User: The target is an HI0074 family nucleotidyltransferase substrate binding protein from Treponema.

Target sequence: MDNTQNIRWKQRFQNFEKAFLLLKEIVESKDDLSEYEAIVQEGIVQRFEYTFELAWKTLKDKMEFDGISFERISPKYVFKDAYKSKYIDDIDVWIEMTNSRNLMSHTYDSLKLPEILKNIKEEFYPEMLKIYNYFESEI

Starting nanobody, numbered sequentially along the chain: QLQLVESGGGLVQAGGSLRLSCTASGSISNAGWFRQGPGKEREFVAVISTSGGSVYYVDSVKGRFTISRDNAKNTLYLQMNSLKSEDTAVYYCAAYVAVGDNRVYWGKGTRVTVSS

The two are predicted to dock like this:
Amino acid sequence: MDNTQNIRWKQRFQNFEKAFLLLKEIVESKDDLSEYEAIVQEGIVQRFEYTFELAWKTLKDKMEFDGISFERISPKYVFKDAYKSKYIDDIDVWIEMTNSRNLMSHTYDSLKLPEILKNIKEEFYPEMLKIYNYFESEI
Amino acid sequence: QLQLVESGGGLVQAGGSLRLSCTASGSISNAGWFRQGPGKEREFVAVISTSGGSVYYVDSVKGRFTISRDNAKNTLYLQMNSLKSEDTAVYYCAAYVAVGDNRVYWGKGTRVTVSS
Repeated sequence: MDNTQNIRWKQRFQNFEKAFLLLKEIVESKDDLSEYEAIVQEGIVQRFEYTFELAWKTLKDKMEFDGISFERISPKYVFKDAYKSKYIDDIDVWIEMTNSRNLMSHTYDSLKLPEILKNIKEEFYPEMLKIYNYFESEI
Repeated sequence: QLQLVESGGGLVQAGGSLRLSCTASGSISNAGWFRQGPGKEREFVAVISTSGGSVYYVDSVKGRFTISRDNAKNTLYLQMNSLKSEDTAVYYCAAYVAVGDNRVYWGKGTRVTVSS
């Protein structure tokens, strides 16, 4: 096994893994995230935002390690190349996560919180689990 | 380990106002107020984001209650105006610490009684 201390994407993966496992625990404990108390619902959104930032940056580092060069570094450009190179198979969900992250990081109101939580549970978390399993298989 | 201490409860006439405070022993991320009326289950009242930029209220208190925070003092507030007898409850402060675990920490509560 490679020494994770010396490989950049593996070092970033350690941080992503810590964040992801906390997200996994809280998302998987209920079928409907709206059943959590409101303080936890808000906390899930913040945890998702942090985890998403680590996910796309880990993906970028892994792709660079594999020999892919980026002329422009942003989430959407990384996902386009990741889809083309078959690192991900559902680019639309990753683009949607990017758009939702931007809304989450400014301010959201009570009318949008249930929709955001539903999207995290049903669409975003399953895609993050897939990329987590991919990274873990490459360690 | 995180300690939360509420204050500001008391007896008040309907239509009156009270301000509740909650002081934390350390930094907190999401925080909120909950209440438990006589013979009832605990219910959500208000939650505020870490920065204070987002707030969310239960419908029955919208327009009457205002949640706020002072992060320099690790203190959370609930301004309660136009109080009604149905607001009578023990009010609990709660805090979520996003880094490190998924626990919610609770204070011991402060009693608010609204008399006719």

Advisor: The structures and outcomes described here are a structural model's predictions, plausible but untested by experiment.

User: What does p.Thr50His + p.Asn102Asp do to the nanobody?

Advisor: This mutant is a poorer predicted binder than the start, which remains the working design. Binder Thr50 hydrogen-bonds to target Gln46, while binder Asn102 bonds to the target's Glu25, Arg47 and Leu22 backbone and rests against Ile26. The mutant cannot be placed reliably, so its contacts are unknown. Aspartate lacks asparagine's hydrogen-bond donor and histidine is bulkier than threonine, so either could be responsible.

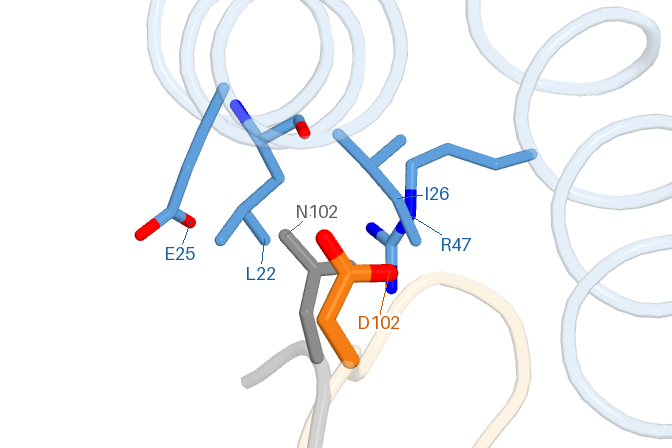
The p.Asn102Asp mutation, overlaid on the earlier pose near target Leu22, Glu25, Ile26 and Arg47, with the old side chain gray, the new one orange and target residues blue. Here and below, any dashes link polar atoms that lie close in one sampled model; only those that persist from model to model count as bonds in the text.

User: What about p.Gly53Lys + p.Tyr96Phe?

Advisor: Predicted affinity is higher, and this becomes the working design. Binder Tyr96 lay against target Ile39 and Gly43 and hydrogen-bonded to Arg47. Without the hydroxyl, Phe96 nestles against the target's Ile26, Gly43 and Arg47, suggesting that a nonpolar group suits this patch. Binder position 53 merely trades a glancing contact with target Thr107 for one with Ser105, though neither mutation is tested alone.

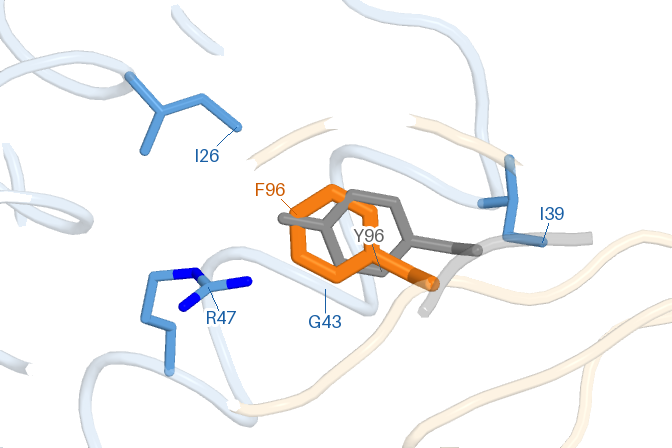
The p.Tyr96Phe mutation among target Ile26, Ile39, Gly43 and Arg47.

User: How does p.Thr50Asn + p.Val55Ile fare?

Advisor: It is predicted to bind more weakly and is set aside. Binder Asn50 does not keep threonine's hydrogen bond to target Gln46, and binder Ile55 loses valine's faint contact with target Tyr108. Binder Asn30 also moves its bond from the backbone of target Ile39 to that of Glu42. Asparagine can form hydrogen bonds, but at position 50 its geometry may not suit the partner.

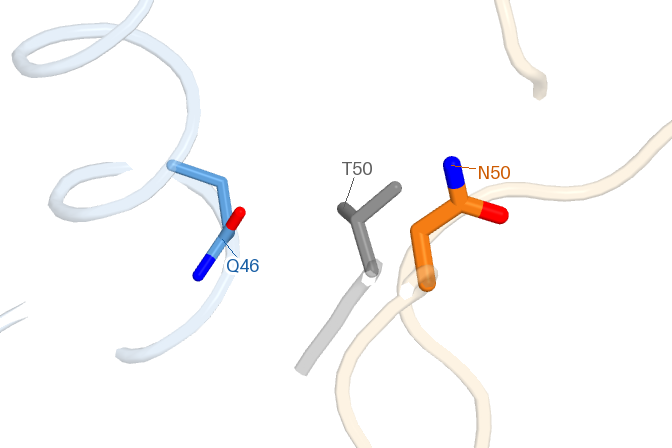
The p.Thr50Asn mutation beside target Gln46.

User: And p.Asn30Glu + p.Val99Ser?

Advisor: Predicted affinity is far lower, so neither is kept. In the working design, binder Asn30 bonds to the backbone of target Ile39 and lies against Glu42, while binder Val99 only grazes target Leu22. No dependable pose emerges for the mutant. Plausibly, glutamate cannot donate that hydrogen bond and is repelled by target Glu42.

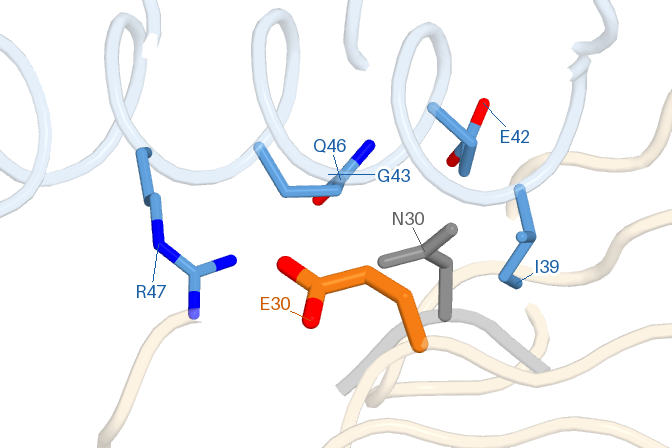
The p.Asn30Glu mutation with target Ile39, Glu42, Gly43, Gln46 and Arg47.

User: What happens with p.Lys53Gly + p.Ser54Arg?

Advisor: The mutant is predicted to bind more tightly and becomes the working design. Binder Ser54 simply rested on target Tyr108. Arg54 keeps that contact and adds salt bridges to the target's Glu42 and Glu49, plus a hydrogen bond to its Met104 backbone. A long, positive side chain seems well matched to this acidic patch.

The restored binder Gly53, again skimming target Thr107, may contribute too. Elsewhere, binder Val47 meets target Ala38, and binder Thr50 adds a backbone hydrogen bond to target Gln46.

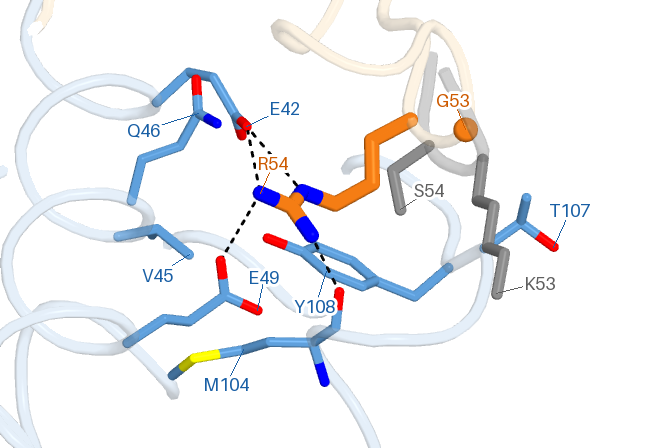
The p.Lys53Gly + p.Ser54Arg mutations near target Glu42, Glu49, Met104, Thr107 and Tyr108.

User: What does p.Thr50Ser + p.Arg54Ser do?

Advisor: It gives a poorer predicted binder, and the working design stands. Binder Ser54 still lies on target Tyr108 and bonds to its backbone, but the salt bridges and the bond to target Met104 disappear. Binder Ser50 holds target Gln46 through its side chain only. The binder's Val47 and Tyr56 also lose, respectively, contact with target Ala38 and a bond to target Glu42. The missing charge pairing is a likely cause.

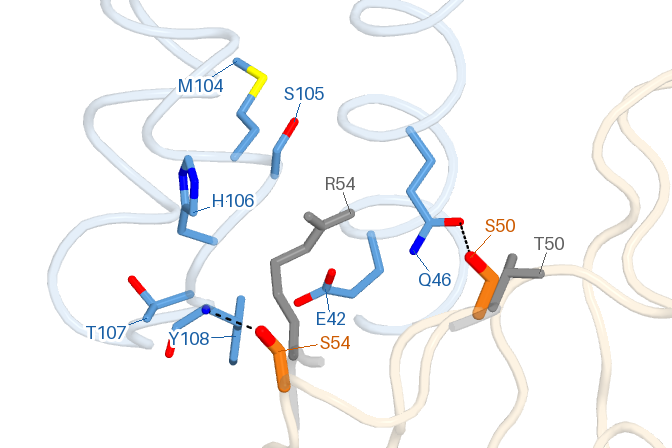
The p.Thr50Ser + p.Arg54Ser mutations with target Glu42, Gln46, Met104 and Tyr108.

User: How about p.Ser29Arg + p.Phe96Ile?

Advisor: This pair is predicted to bind much more weakly and is dropped. Binder Ser29 brushed target Gln46, whereas Arg29 finds no stable partner. Binder Ile96 touches target Ile39 in place of Ile26, Gly43 and Arg47. The binder's Asn30 and Val99 gain contacts around target Gln46, but its Thr50 loses its bonds to that residue, and its Asp101 loses a backbone bond to target Arg47. The cost may lie in this wider rearrangement.

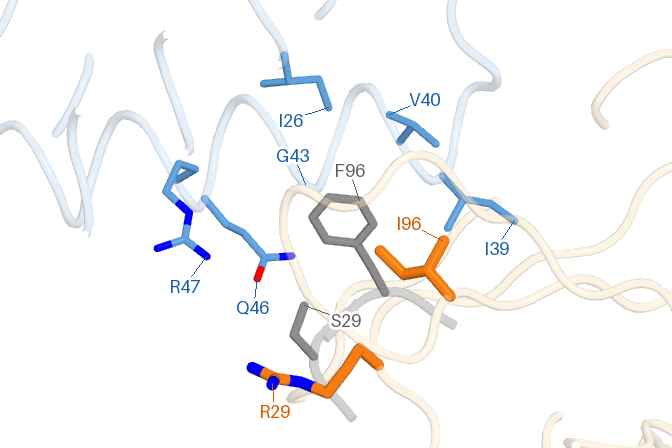
The p.Ser29Arg + p.Phe96Ile mutations near target Ile26, Ile39, Gly43, Gln46 and Arg47.

User: What is predicted for p.Gly32Tyr + p.Thr50Ser?

Advisor: Predicted affinity is much lower, so the working design stays. Binder Gly32 hardly reached target Ile39; Tyr32 presses against it, and the nanobody shifts. Binder Ser50 loses hold of target Gln46, binder Asn30 of target Ile39 and Glu42, and binder Phe44 of target Ala38. Since Ser50 kept a bond to Gln46 in an earlier mutant, crowding by the tyrosine ring is the likelier explanation.

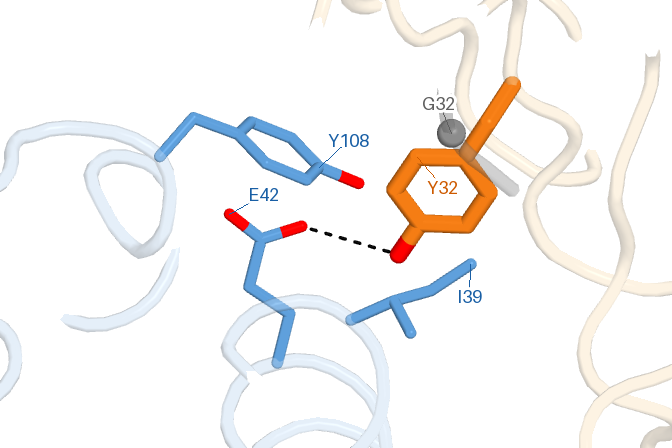
The p.Gly32Tyr mutation with target Ile39, Glu42 and Tyr108.

User: And p.Ser49Gly + p.Ala98Leu?

Advisor: Predicted affinity is essentially unchanged, and the pair is not carried forward. Binder position 49 skims target Glu42 and Gln46 either way. Binder Leu98 keeps alanine's backbone bond to target Arg47 and adds packing against it and Gln46. Binder Gly53 gains a backbone bond to target Thr107 and binder Asn102 settles against target Leu22, but binder Thr50 loses its backbone bond to target Gln46. Extra contacts need not bring a net gain.

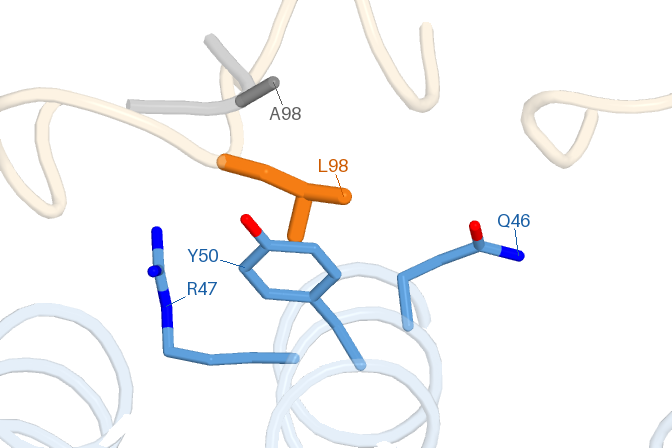
The p.Ala98Leu mutation beside target Gln46, Arg47 and Tyr50.

User: What comes of p.Ser49Arg + p.Arg54Thr?

Advisor: The result is a poorer predicted binder, which is not kept. Binder Arg49, reaching further than serine, takes over the salt bridges to target Glu42 and Glu49, while binder Thr54 retains only the contact with target Tyr108. Despite new contacts from the binder's Asn30, Phe96 and Ala98, its Thr50 no longer bonds to target Gln46 and its Val47 leaves target Ala38. Where the positive charge is anchored appears to matter.

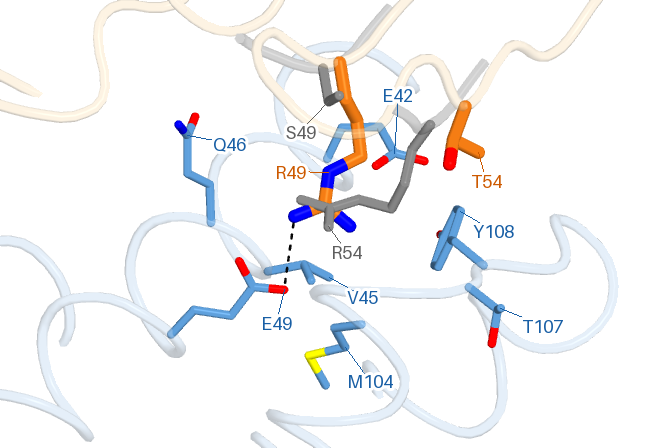
The p.Ser49Arg + p.Arg54Thr mutations near target Glu42, Gln46, Glu49, Met104 and Tyr108.

User: How does p.Asn30Leu + p.Tyr56Met compare?

Advisor: It is predicted to bind far more weakly and is discarded. Binder Asn30 bonded to the target's Ile39 backbone and lay against Glu42 and Gln46. Binder Tyr56 bonded to target Glu42 and Tyr108, also touching Ser110 and Leu113. The mutant's placement is too uncertain to read, but both replacements remove hydrogen-bonding groups, which may explain the decline.

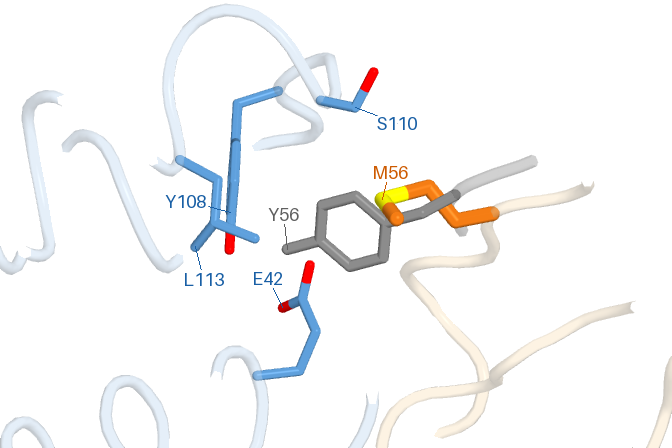
The p.Tyr56Met mutation among target Glu42, Tyr108, Ser110 and Leu113.

User: What about p.Ser29His + p.Asn102Lys?

Advisor: This is a much poorer predicted binder, so nothing is carried forward. Binder position 29 still only brushes target Gln46. Binder Lys102 forms a salt bridge with target Glu25 but gives up asparagine's contacts with Leu22, Ile26 and Arg47. Binder Phe96 also slides from target Gly43 and Arg47 onto Ile39. A charge pair apparently cannot replace the network around a compact amide.

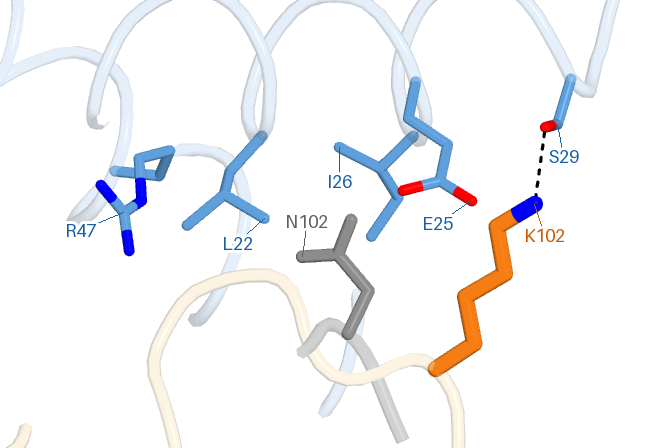
The p.Asn102Lys mutation with target Leu22, Glu25, Ile26 and Arg47.

User: And p.Phe96Leu + p.Ala98Lys?

Advisor: This mutant is a better predicted binder and becomes the working design. Binder Leu96 sits against target Ile39 instead of Ile26, Gly43 and Arg47, and binder Lys98 keeps the backbone bond to target Arg47. Binder Asn102 gains packing against target Leu22, while binder Thr50 loses its backbone bond to target Gln46. These contacts do not clearly explain the gain, since Ile96 also touched Ile39 in a much poorer predicted binder, and neither mutation can be credited alone.

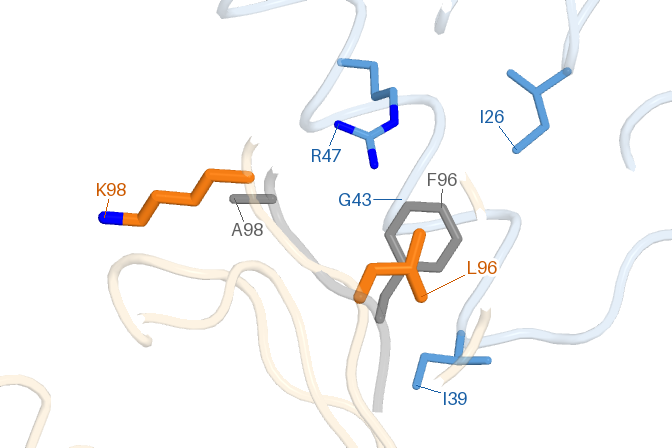
The p.Phe96Leu + p.Ala98Lys mutations near target Ile26, Ile39, Gly43 and Arg47.

User: What does p.Ser49Val + p.Val97Glu do?

Advisor: Predicted affinity is far lower, and the working design is retained. Binder Val49 meets target Glu42 more fully than serine did, but binder Glu97 loses valine's backbone bond to target Arg47, while binder Gly100 gains one. Binder Phe34 moves from target Ile39 to Glu37, and binder Asn30 swaps its packing against target Glu42 and Gln46 for a bond to Gln46. The added bulk or charge may unsettle the central packing.

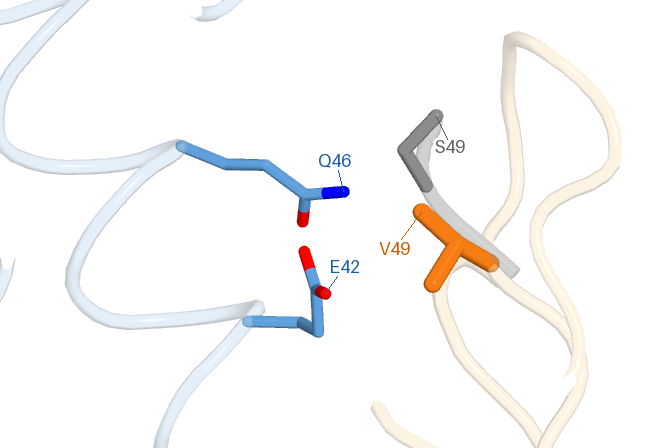
The p.Ser49Val mutation beside target Glu42 and Gln46.

User: How does p.Gly32Phe + p.Ala94Val fare?

Advisor: It is predicted to bind much more weakly and is left behind. The binder's Gly32 and Ala94 both sit at the edge of contact with target Ile39, and the mutant has no trustworthy pose. As with Tyr32, larger side chains may occupy space that the target's isoleucine needs.

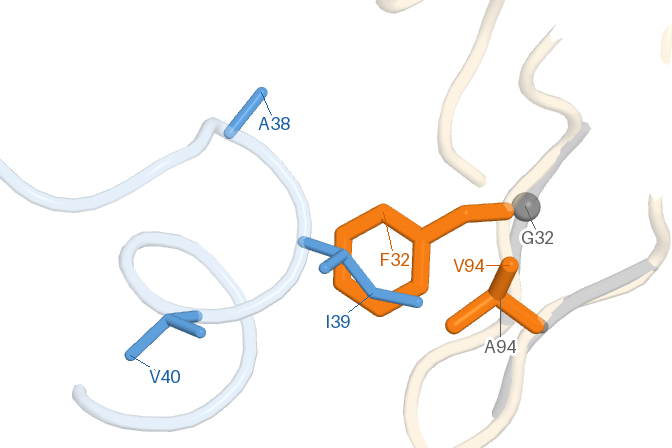
The p.Gly32Phe + p.Ala94Val mutations, overlaid on the earlier pose beside target Ala38, Ile39 and Val40.

User: What happens with p.Val99Arg + p.Asn102Asp?

Advisor: The pair makes a far poorer predicted binder and is not adopted. Binder Arg99 loses valine's light contacts with target Leu22, Arg47 and Tyr50. Binder Asp102 forms a salt bridge with target Arg47 but abandons Leu22, Glu25 and Ile26, and the binder's Val97 and Lys98 lose their backbone bonds to that arginine. Again, a salt bridge seems a poor exchange for this loop's hydrogen bonds.

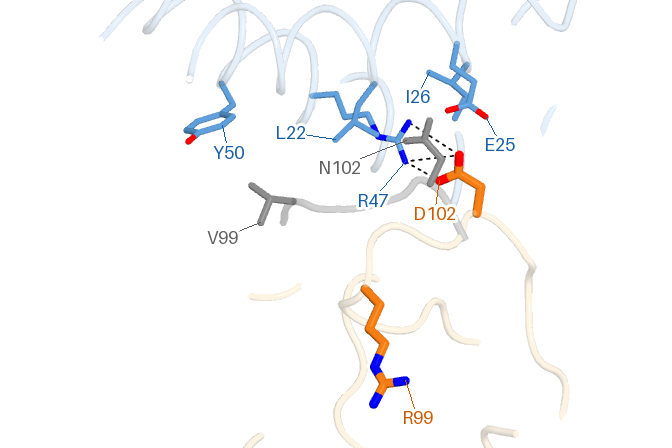
The p.Val99Arg + p.Asn102Asp mutations with target Leu22, Glu25, Ile26, Arg47 and Tyr50.

User: And p.Ile48Tyr + p.Tyr56Lys?

Advisor: Predicted affinity is much lower, leaving the working design in place. Binder Ile48 only grazed target Glu42, whereas binder Tyr56 bonded to it and lay against target Ser110 and Leu113. Neither replacement makes a lasting contact. The binder's Ser29 and Asn30 gain hydrogen bonds, but its Val47 leaves target Ala38. Even near a glutamate, lysine may be no substitute for tyrosine's ring and hydroxyl.

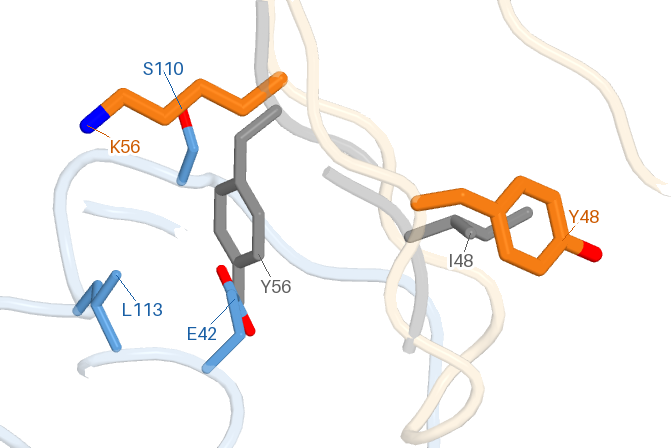
The p.Ile48Tyr + p.Tyr56Lys mutations near target Glu42, Ser110 and Leu113.

User: Which design ranks highest overall, and what does this target want from a binder?

Advisor: The working design, carrying p.Ser54Arg + p.Tyr96Leu + p.Ala98Lys relative to the start, ranks highest. It is a far better predicted binder than the starting nanobody, with a confidently modelled interface.

Its sequence: QLQLVESGGGLVQAGGSLRLSCTASGSISNAGWFRQGPGKEREFVAVISTSGGRVYYVDSVKGRFTISRDNAKNTLYLQMNSLKSEDTAVYYCAALVKVGDNRVYWGKGTRVTVSS

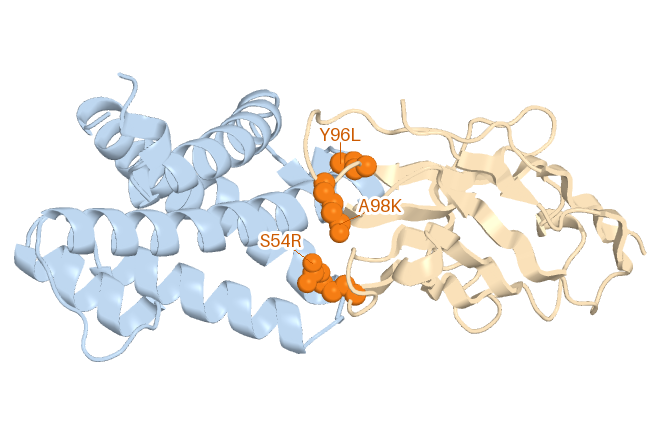
The whole final complex, with the target pale blue, the binder pale orange and side chains that differ from the start as orange spheres.

Because the mutations come in pairs, preferences at single positions are inferences. The predictions favor arginine at binder position 54, reaching target Glu42 and Glu49, and tyrosine at 56, bonding to target Glu42 while covering Ser110 and Leu113. Around target Ala38 and Ile39, they favor a nonpolar surface made of the binder's Phe34, Phe44, Val47, Leu96 and Val104.

They also favor compact, neutral polar side chains on the binder: Asn30 for the target's Ile39 backbone, Thr50 for its Gln46, and Asn102 for its Leu22, Glu25 and Arg47. That arginine is further held by the backbone of binder Val97, Lys98 and Asp101, with position 98 accepting varied side chains.

The predictions argue against bulky rings at binder position 32, charges at 30, 97 or 102, and moving the arginine from 54 to 49. A new salt bridge looks useful here when the surrounding hydrogen bonds and packing survive it.